# Nanobody design against a Bacillaceae thioredoxin family protein

Target, a thioredoxin family protein: MNDKKSIIYFYTKNNCKLCEDVKQLLQILQMDYQFTIVEQNIYKNDTLLEKYFLHIPVVKAGDMEISAEEISFATLEQFLQEHLT

Starting nanobody (VHH): QVQLVESGGGLVQAGGSLTLSCVASGRTDGIEQMGWFRQAPGKEREFVAAIEIFEGTTNYADSVKGRFTISRDDAKNTVYLQMNSLKPEETAVYYCAALAFYLVLGKLPPPAYWGQGTQVTVSS

The predicted pose of the binder on its target:
């Protein structure tokens, strides 16, 4: 039994259509890759807001991030292939 | 494309008050949030305050909580920063910033937009 999955952090806010679209891409990719999505609303944490205010939506695996202007289905899949363990 | 123009900076004595304005123009319907950053000489730019456009949620850097208020005029595409009880160490260039989403030829250009800044000088 595999007790651990890779964790993918997803930084977002409420009422963000692009953020919802990226979340749906992550959920589709969960069909082929094993990871847990930890969604974090940046307005609930001052440090997250300060860091990601101009970059959301952001997908983070370990120390690596991909942000709004870089994300497509293809680039998100490649990002996961490169940075999931 | 969004243009941001700040105004309201100037010289003020310690303990005084100042209100900054930021007017957004262009394709303002794509704006998701607006906020203020500041940069003092020789220091990195730091976050000051933010407002989320749809729900009106606000957040502040700890150093300014209780003294600064960010607000928005819905009719004018304008965001304000009311600064009370100003301290000399708050002397800085204050920048308006916005996160906005627009597709150009099916691609998202860099979504961060900045004003040119307004100087605030707080004398002791």
């Amino acid at each position: 039994m595999n007790d651990k999955k890779s964790i993918i952090y997803f930084y977002t806010k409420n009422n963000c259509k692009l953020c919802e679209d990226v979340k749906q891409l992550l959920q589709i990719l969960q069909m082929d890759y094993q990871f847990t999505i930890v969604e974090q609303n940046i307005y609930k944490n001052d440090t997250l807001l300060e860091k990601y205010f101009l970059h959301i939506p952001v997908v983070k695996a370990g120390d690596m991030e991909i942000s709004a202007e870089e994300i497509s289905f293809a680039t998100l899949e490649q990002f996961l292939q490169e940075h999931l363990t | 494309q969004v243009q941001l123009v700040e105004s309201g900076g100037g010289l003020v004595q310690a303990g005084g008050s100042l209100t900054l304005s930021c007017v957004a123009s262009g394709r303002t319907d794509g704006i998701e949030q607006m906020g203020w950053f500041r940069q003092a000489p020789g220091k990195e730019r730091e976050f000051v305050a933010a407002i989320e456009i749809f729900e009106g949620t606000t957040n502040y850097a700890d150093s300014v909580k209780g003294r600064f208020t960010i607000s928005r005029d819905d009719a004018k595409n304008t965001v304000y920063l009311q600064m009370n009880s100003l301290k000399p160490e708050e002397t800085a260039v204050y920048y308006c910033a916005a996160l906005a989403f627009y597709l150009v030829l099916g691609k998202l250009p860099p979504p961060a937009y900045w004003g040119q800044g307004t100087q605030v000088t707080v004398s002791s």

The binder covers target loop residues K13 to N15 and F53 to I56, plus helical residues including L18, Y43, L49, A68 and E69. Numbering is sequential along each chain, not an antibody scheme. All structures and binding effects here are computed, not measured. Each mutant is built on and compared with the working design, the best so far.

## L108→A

Binder L108, in CDR3, packs against target A68. Swapping in alanine is predicted to leave a much weaker binder. No reliable pose emerges, perhaps because a methyl group cannot replace leucine's hydrophobic surface.

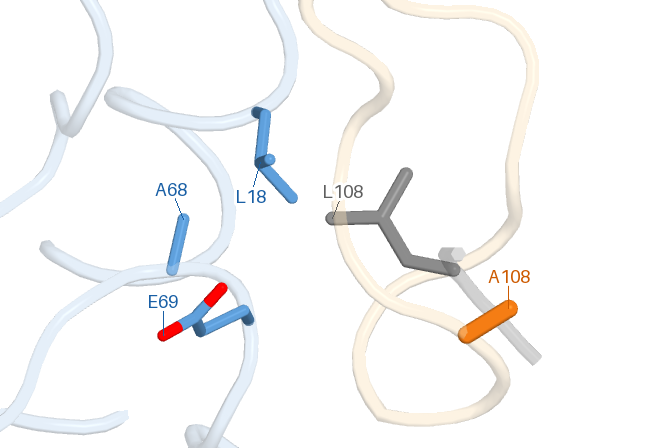
L108→A near target L18, A68 and E69, with the old side chain gray, the new one orange and target residues blue. Throughout, dashed lines are the polar contacts of just the one model drawn; the text goes by what most predictions agree on, which may be fewer bonds.

## L99→A

Binder L99, in CDR3, rests against target L54 and I56. Alanine renders the binder far less sticky in the model, with no dependable pose. Shortening the side chain probably leaves a gap in this hydrophobic patch.

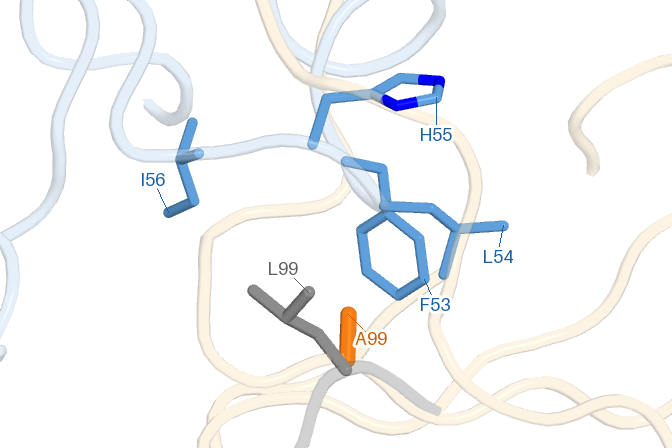
L99→A, overlaid on the earlier pose, near target L54 and I56.

## Q33→R

Binder Q33, in CDR1, contacts target K13, Y43 and F53, hydrogen bonding to Y43 and the F53 backbone. Introducing arginine sharply lowers predicted affinity. The pose is uncertain; a long, positive side chain likely fits poorly beside target K13.

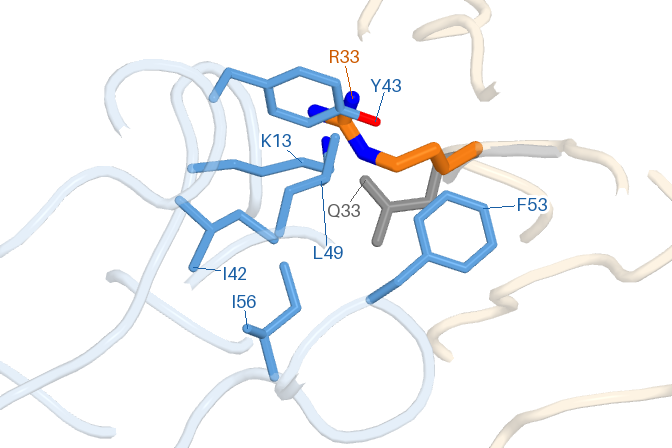
Q33→R, overlaid on the earlier pose, near target K13, Y43 and F53.

## P109→R

Binder P109, in CDR3, only grazes target E69. Swapping in arginine gives a stronger predicted binder, which becomes the working design.

R109 makes no stable target contact, so the effect may be indirect. Binder A50 gains packing on target Y43 and L49, and binder E52 a backbone hydrogen bond to Y43. Binder F37 leaves target L54, while binder N59 and K65 lose their polar links to target D46.

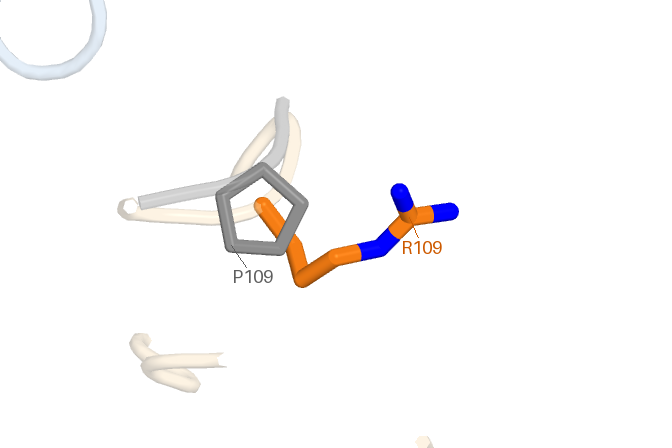
P109→R, with no target residue near enough to draw.

## F54→L + A97→G + L108→G

Binder F54 (CDR2) touches target N15, while binder A97 and L108 (CDR3) touch target L54 and A68, respectively. The mutant is modelled as much less sticky and has no trustworthy pose. Trimming L108 echoes the alanine result, but no single change can be blamed.

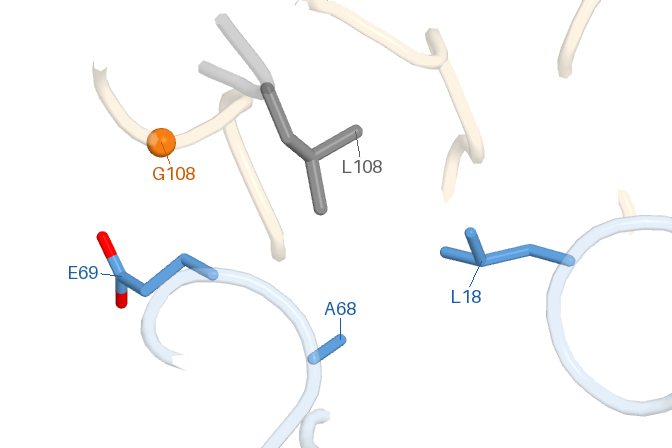
L108→G, overlaid on the earlier pose, near target L18, A68 and E69.

## Q33→Y + M34→W + E52→R

Binder Q33 hydrogen bonds to target Y43 and F53, and its CDR1 neighbour M34 brushes F53. Binder E52, in CDR2, contacts target Y43 and forms a salt bridge with K13. Introducing these changes greatly lowers computed affinity, leaving the pose unresolved. Charge reversal beside target K13 and added bulk are both plausible causes.

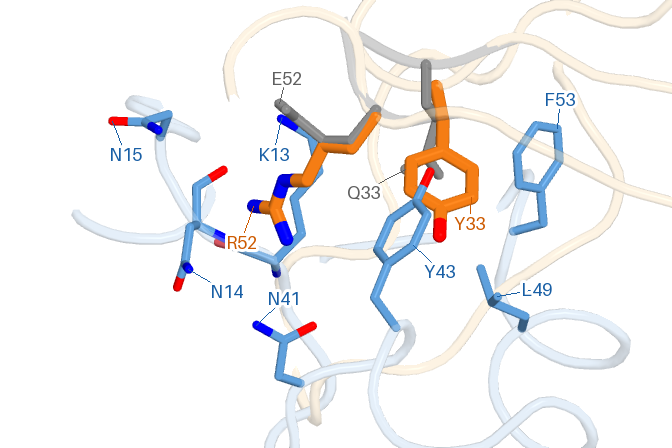
Q33→Y and E52→R, overlaid on the earlier pose, near target K13, Y43 and F53.

## M34→F

Binder M34 makes only glancing contact with target F53. Swapping in phenylalanine is expected to leave a weaker binder. The ring adds no packing, and binder E55 stops packing against target N14. This position usually faces the nanobody core, so a ring may disturb the nearby loops.

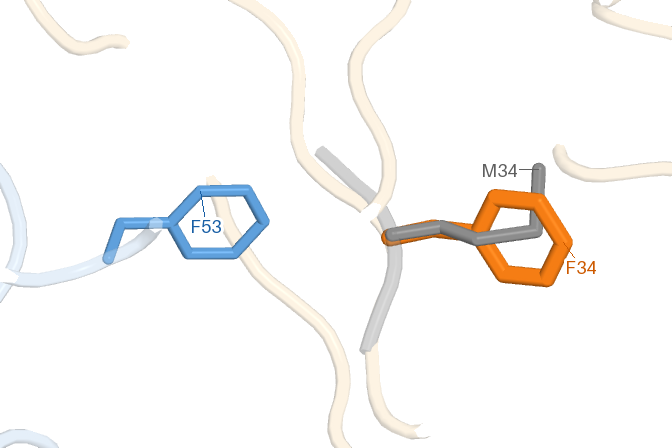
M34→F near target F53.

## A97→Q

Binder A97 lies against target L54. Glutamine renders the binder far less sticky in the prediction, and no convincing pose is found. A longer, polar side chain probably crowds this hydrophobic spot.

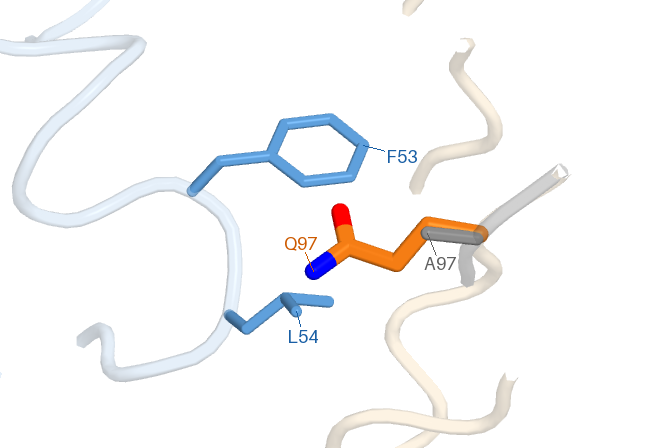
A97→Q, overlaid on the earlier pose, near target F53 and L54.

## F54→I

Binder F54 packs against target N15. Introducing isoleucine raises predicted affinity, and the change joins R109 in the working design. Binder I54 still touches target N15, while binder E55 loses its packing and hydrogen bond with target N14. The ring appears dispensable, but these contacts do not explain the gain.

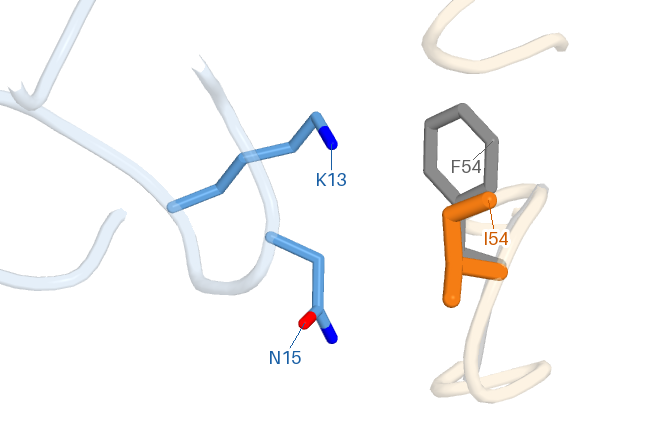
F54→I near target K13 and N15.

## M34→F on the I54 background

Binder M34, at the fringe of target F53, is changed again. Swapping in phenylalanine now leaves a much weaker predicted binder. Contact with target F53 stays marginal and nothing else shifts, so the cost may lie within the nanobody's fold.

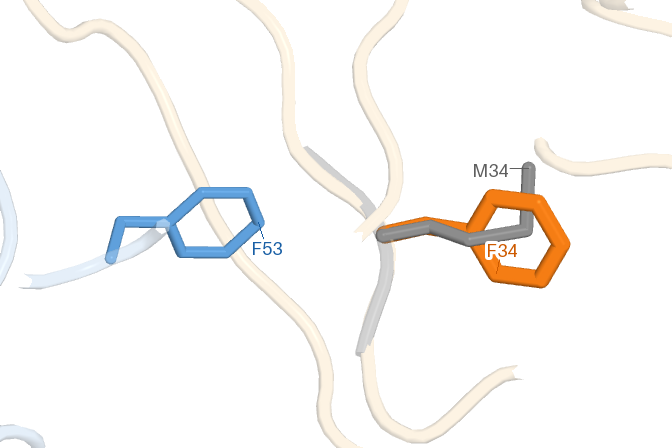
M34→F beside target F53.

## A50→I

Binder A50, in CDR2, nestles among target Y43, L49 and F53. Isoleucine makes the modelled binder much less sticky, without a reliable pose. Although it matches the hydrophobic surroundings, there is probably too little room for it.

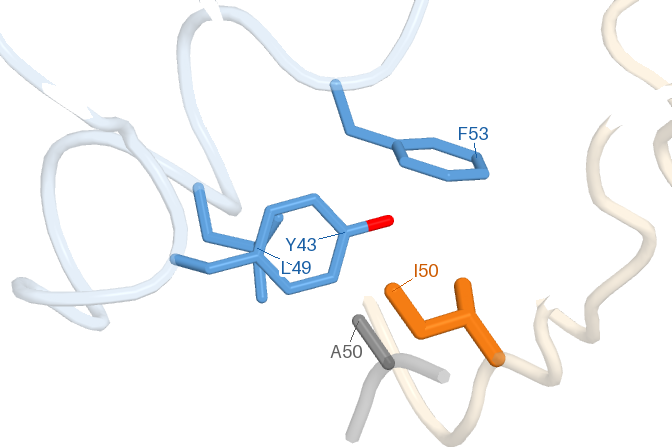
A50→I near target Y43, L49 and F53.

## L99→D

Binder L99 sits against target L54 and I56. Introducing aspartate steeply lowers predicted affinity, and the model cannot settle on a pose. Aspartate would bury a charge and, like alanine, give up leucine's packing.

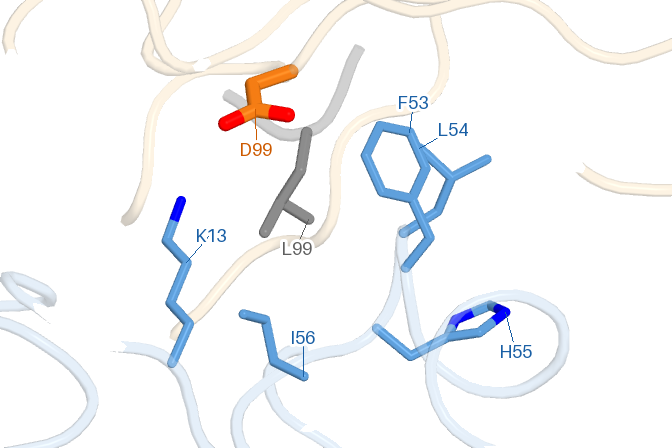
L99→D near target F53, L54, H55 and I56.

## G35→N + A50→N + F101→W

Binder G35 (CDR1) skims target F53, binder A50 meets target Y43, L49 and F53, and binder F101 (CDR3) contacts target L18. Swapping in all three is expected to leave a far weaker binder. The pose is uncertain. Each change adds bulk, suggesting crowding, but their effects cannot be separated.

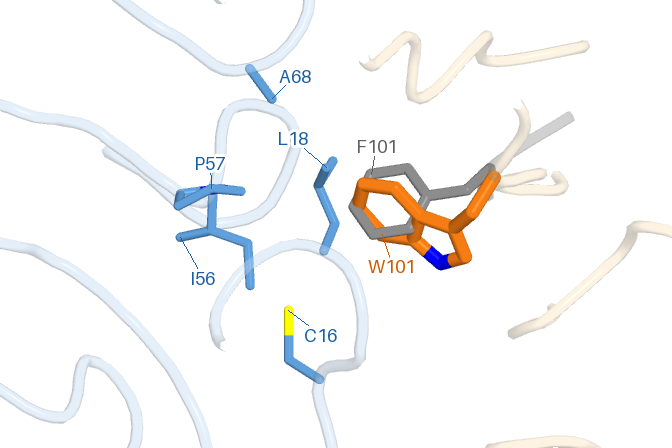
F101→W near target C16, L18 and I56.

## F101→L

Binder F101 leans on target L18. Leucine renders the binder much less sticky by prediction.

L101 still reaches target L18, but binder A50 loses target Y43 and L49, and binder E52 its backbone bond to Y43. Binder E32 gains target C16, and binder N59 and K65 regain target D46. The ring may help hold the whole interface in position.

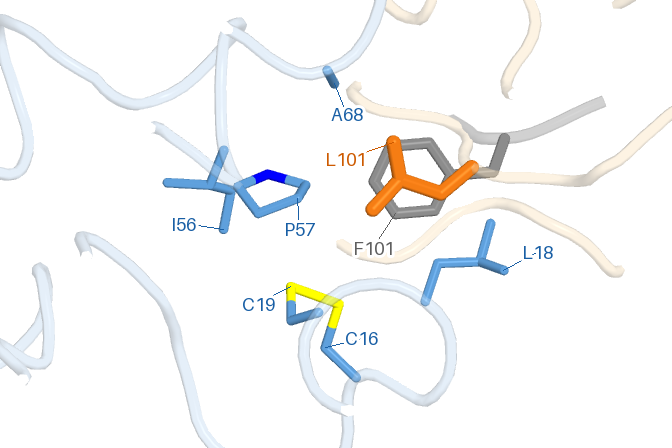
F101→L near target C16, L18 and I56.

## Q33→H + F101→Y + P111→S

Binder Q33 bonds to target Y43 and F53, binder F101 touches target L18, and binder P111 (CDR3) touches target E69. Introducing the three changes raises computed affinity, and all enter the working design.

Binder H33 preserves glutamine's hydrogen bonds and also packs on target K13. Binder Y101 contacts target C16 and L18 and hydrogen bonds to the I56 backbone, while S111 has no lasting contact. Elsewhere, binder F47 gains target D46, and binder L108 moves from target A68 to K17 as binder P110 picks up A68. The tyrosine's bond may help, but credit belongs to the set.

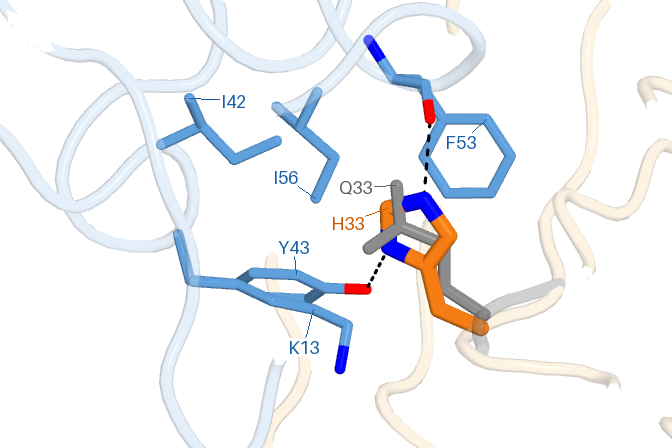
Q33→H near target K13, Y43 and F53.

## G35→N

Binder G35 lies just within reach of target F53. Swapping in asparagine leaves a far weaker predicted binder with no dependable pose. There is probably little space for a side chain here.

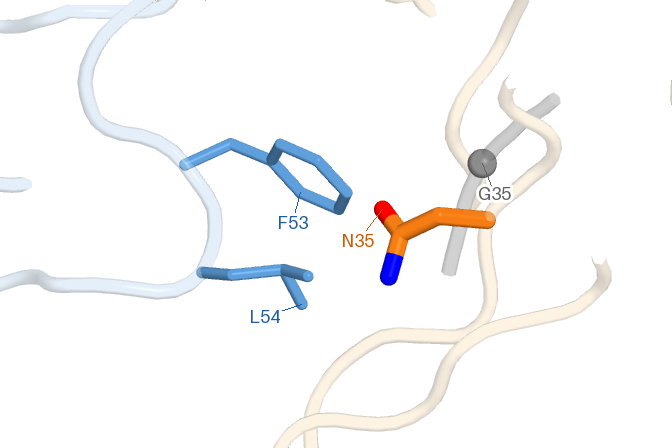
G35→N near target F53 and L54.

## I51→L + L99→V + Y101→R

Binder I51 (CDR2) grazes target Y43, binder L99 contacts target L54 and I56, and binder Y101 engages target C16, L18 and I56. Together the changes make the modelled binder far less sticky, and its pose is unresolved. Shortening L99 and losing the ring at 101 both resemble earlier setbacks, though neither is isolated here.

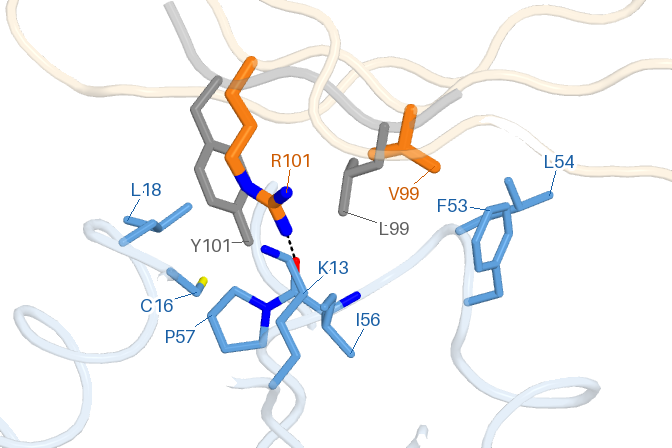
Y101→R and L99→V near target C16, L18, L54 and I56.

## Y101→L

Binder Y101 packs on target C16 and L18 and bonds to the I56 backbone. Introducing leucine lowers predicted affinity. Of these contacts only L18 remains, although binder E55 regains its hydrogen bond to target N14. Leucine has now trailed both phenylalanine and tyrosine, suggesting that the aromatic ring itself matters.

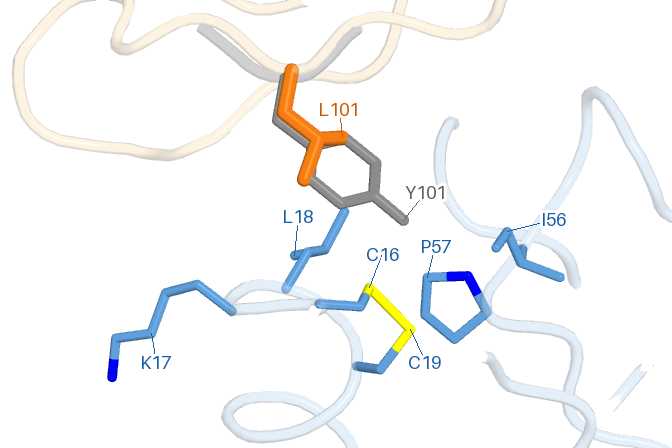
Y101→L near target C16, L18 and I56.

## T58→N + Y101→S + P110→N

Binder T58 (CDR2) brushes target Y43, binder Y101 engages target C16, L18 and I56, and binder P110 (CDR3) rests on target A68 and E69. Swapping in this set gives a weaker predicted binder.

Binder N58 remains peripheral and S101 makes no stable contact. Binder N110 instead packs on target L18 and bonds to the I56 backbone, perhaps partly replacing the tyrosine.

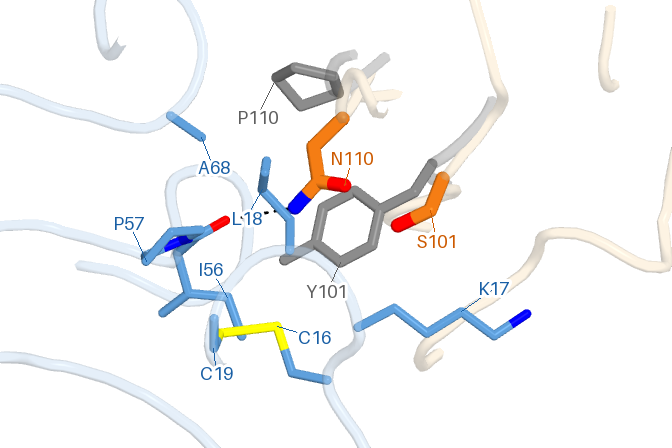
P110→N and Y101→S near target L18, I56 and A68.

## Q33→H + F54→I + F101→Y + P109→R + P111→S

The best design overall carries these five changes: QVQLVESGGGLVQAGGSLTLSCVASGRTDGIEHMGWFRQAPGKEREFVAAIEIIEGTTNYADSVKGRFTISRDDAKNTVYLQMNSLKPEETAVYYCAALAYYLVLGKLRPSAYWGQGTQVTVSS

It is predicted to bind far better than the starting nanobody, and its modelled interface is confident. Here binder R109 does hydrogen bond to the backbone of target E69.

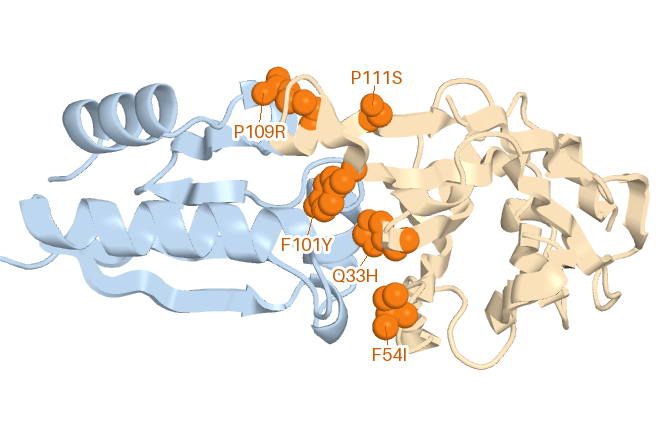
The final complex, with the target pale blue, the binder pale orange and the changed side chains as orange spheres.

## What the target wants from a binder

The predictions favor close hydrophobic packing around target Y43, L49, F53, L54 and I56. That means leucine at binder 99 and small residues at binder 35, 50 and 97, with framework F37, F47 and W114 completing the surface. Near target L18, they favor leucine at binder 108 and a ring at 101, where tyrosine can also bond to the target I56 backbone.

On the polar side, the favored designs use glutamine or histidine at binder 33 to hydrogen bond with target Y43 and F53. They retain binder E32 and E52 opposite target K13, though neither is tested alone. Isoleucine at binder 54 and arginine at 109 are also preferred, for less clear reasons.

The predictions argue against enlarging binder positions 34, 35, 50 and 97, trimming L99 or L108, removing the ring at 101, and placing arginine at 33 beside target K13.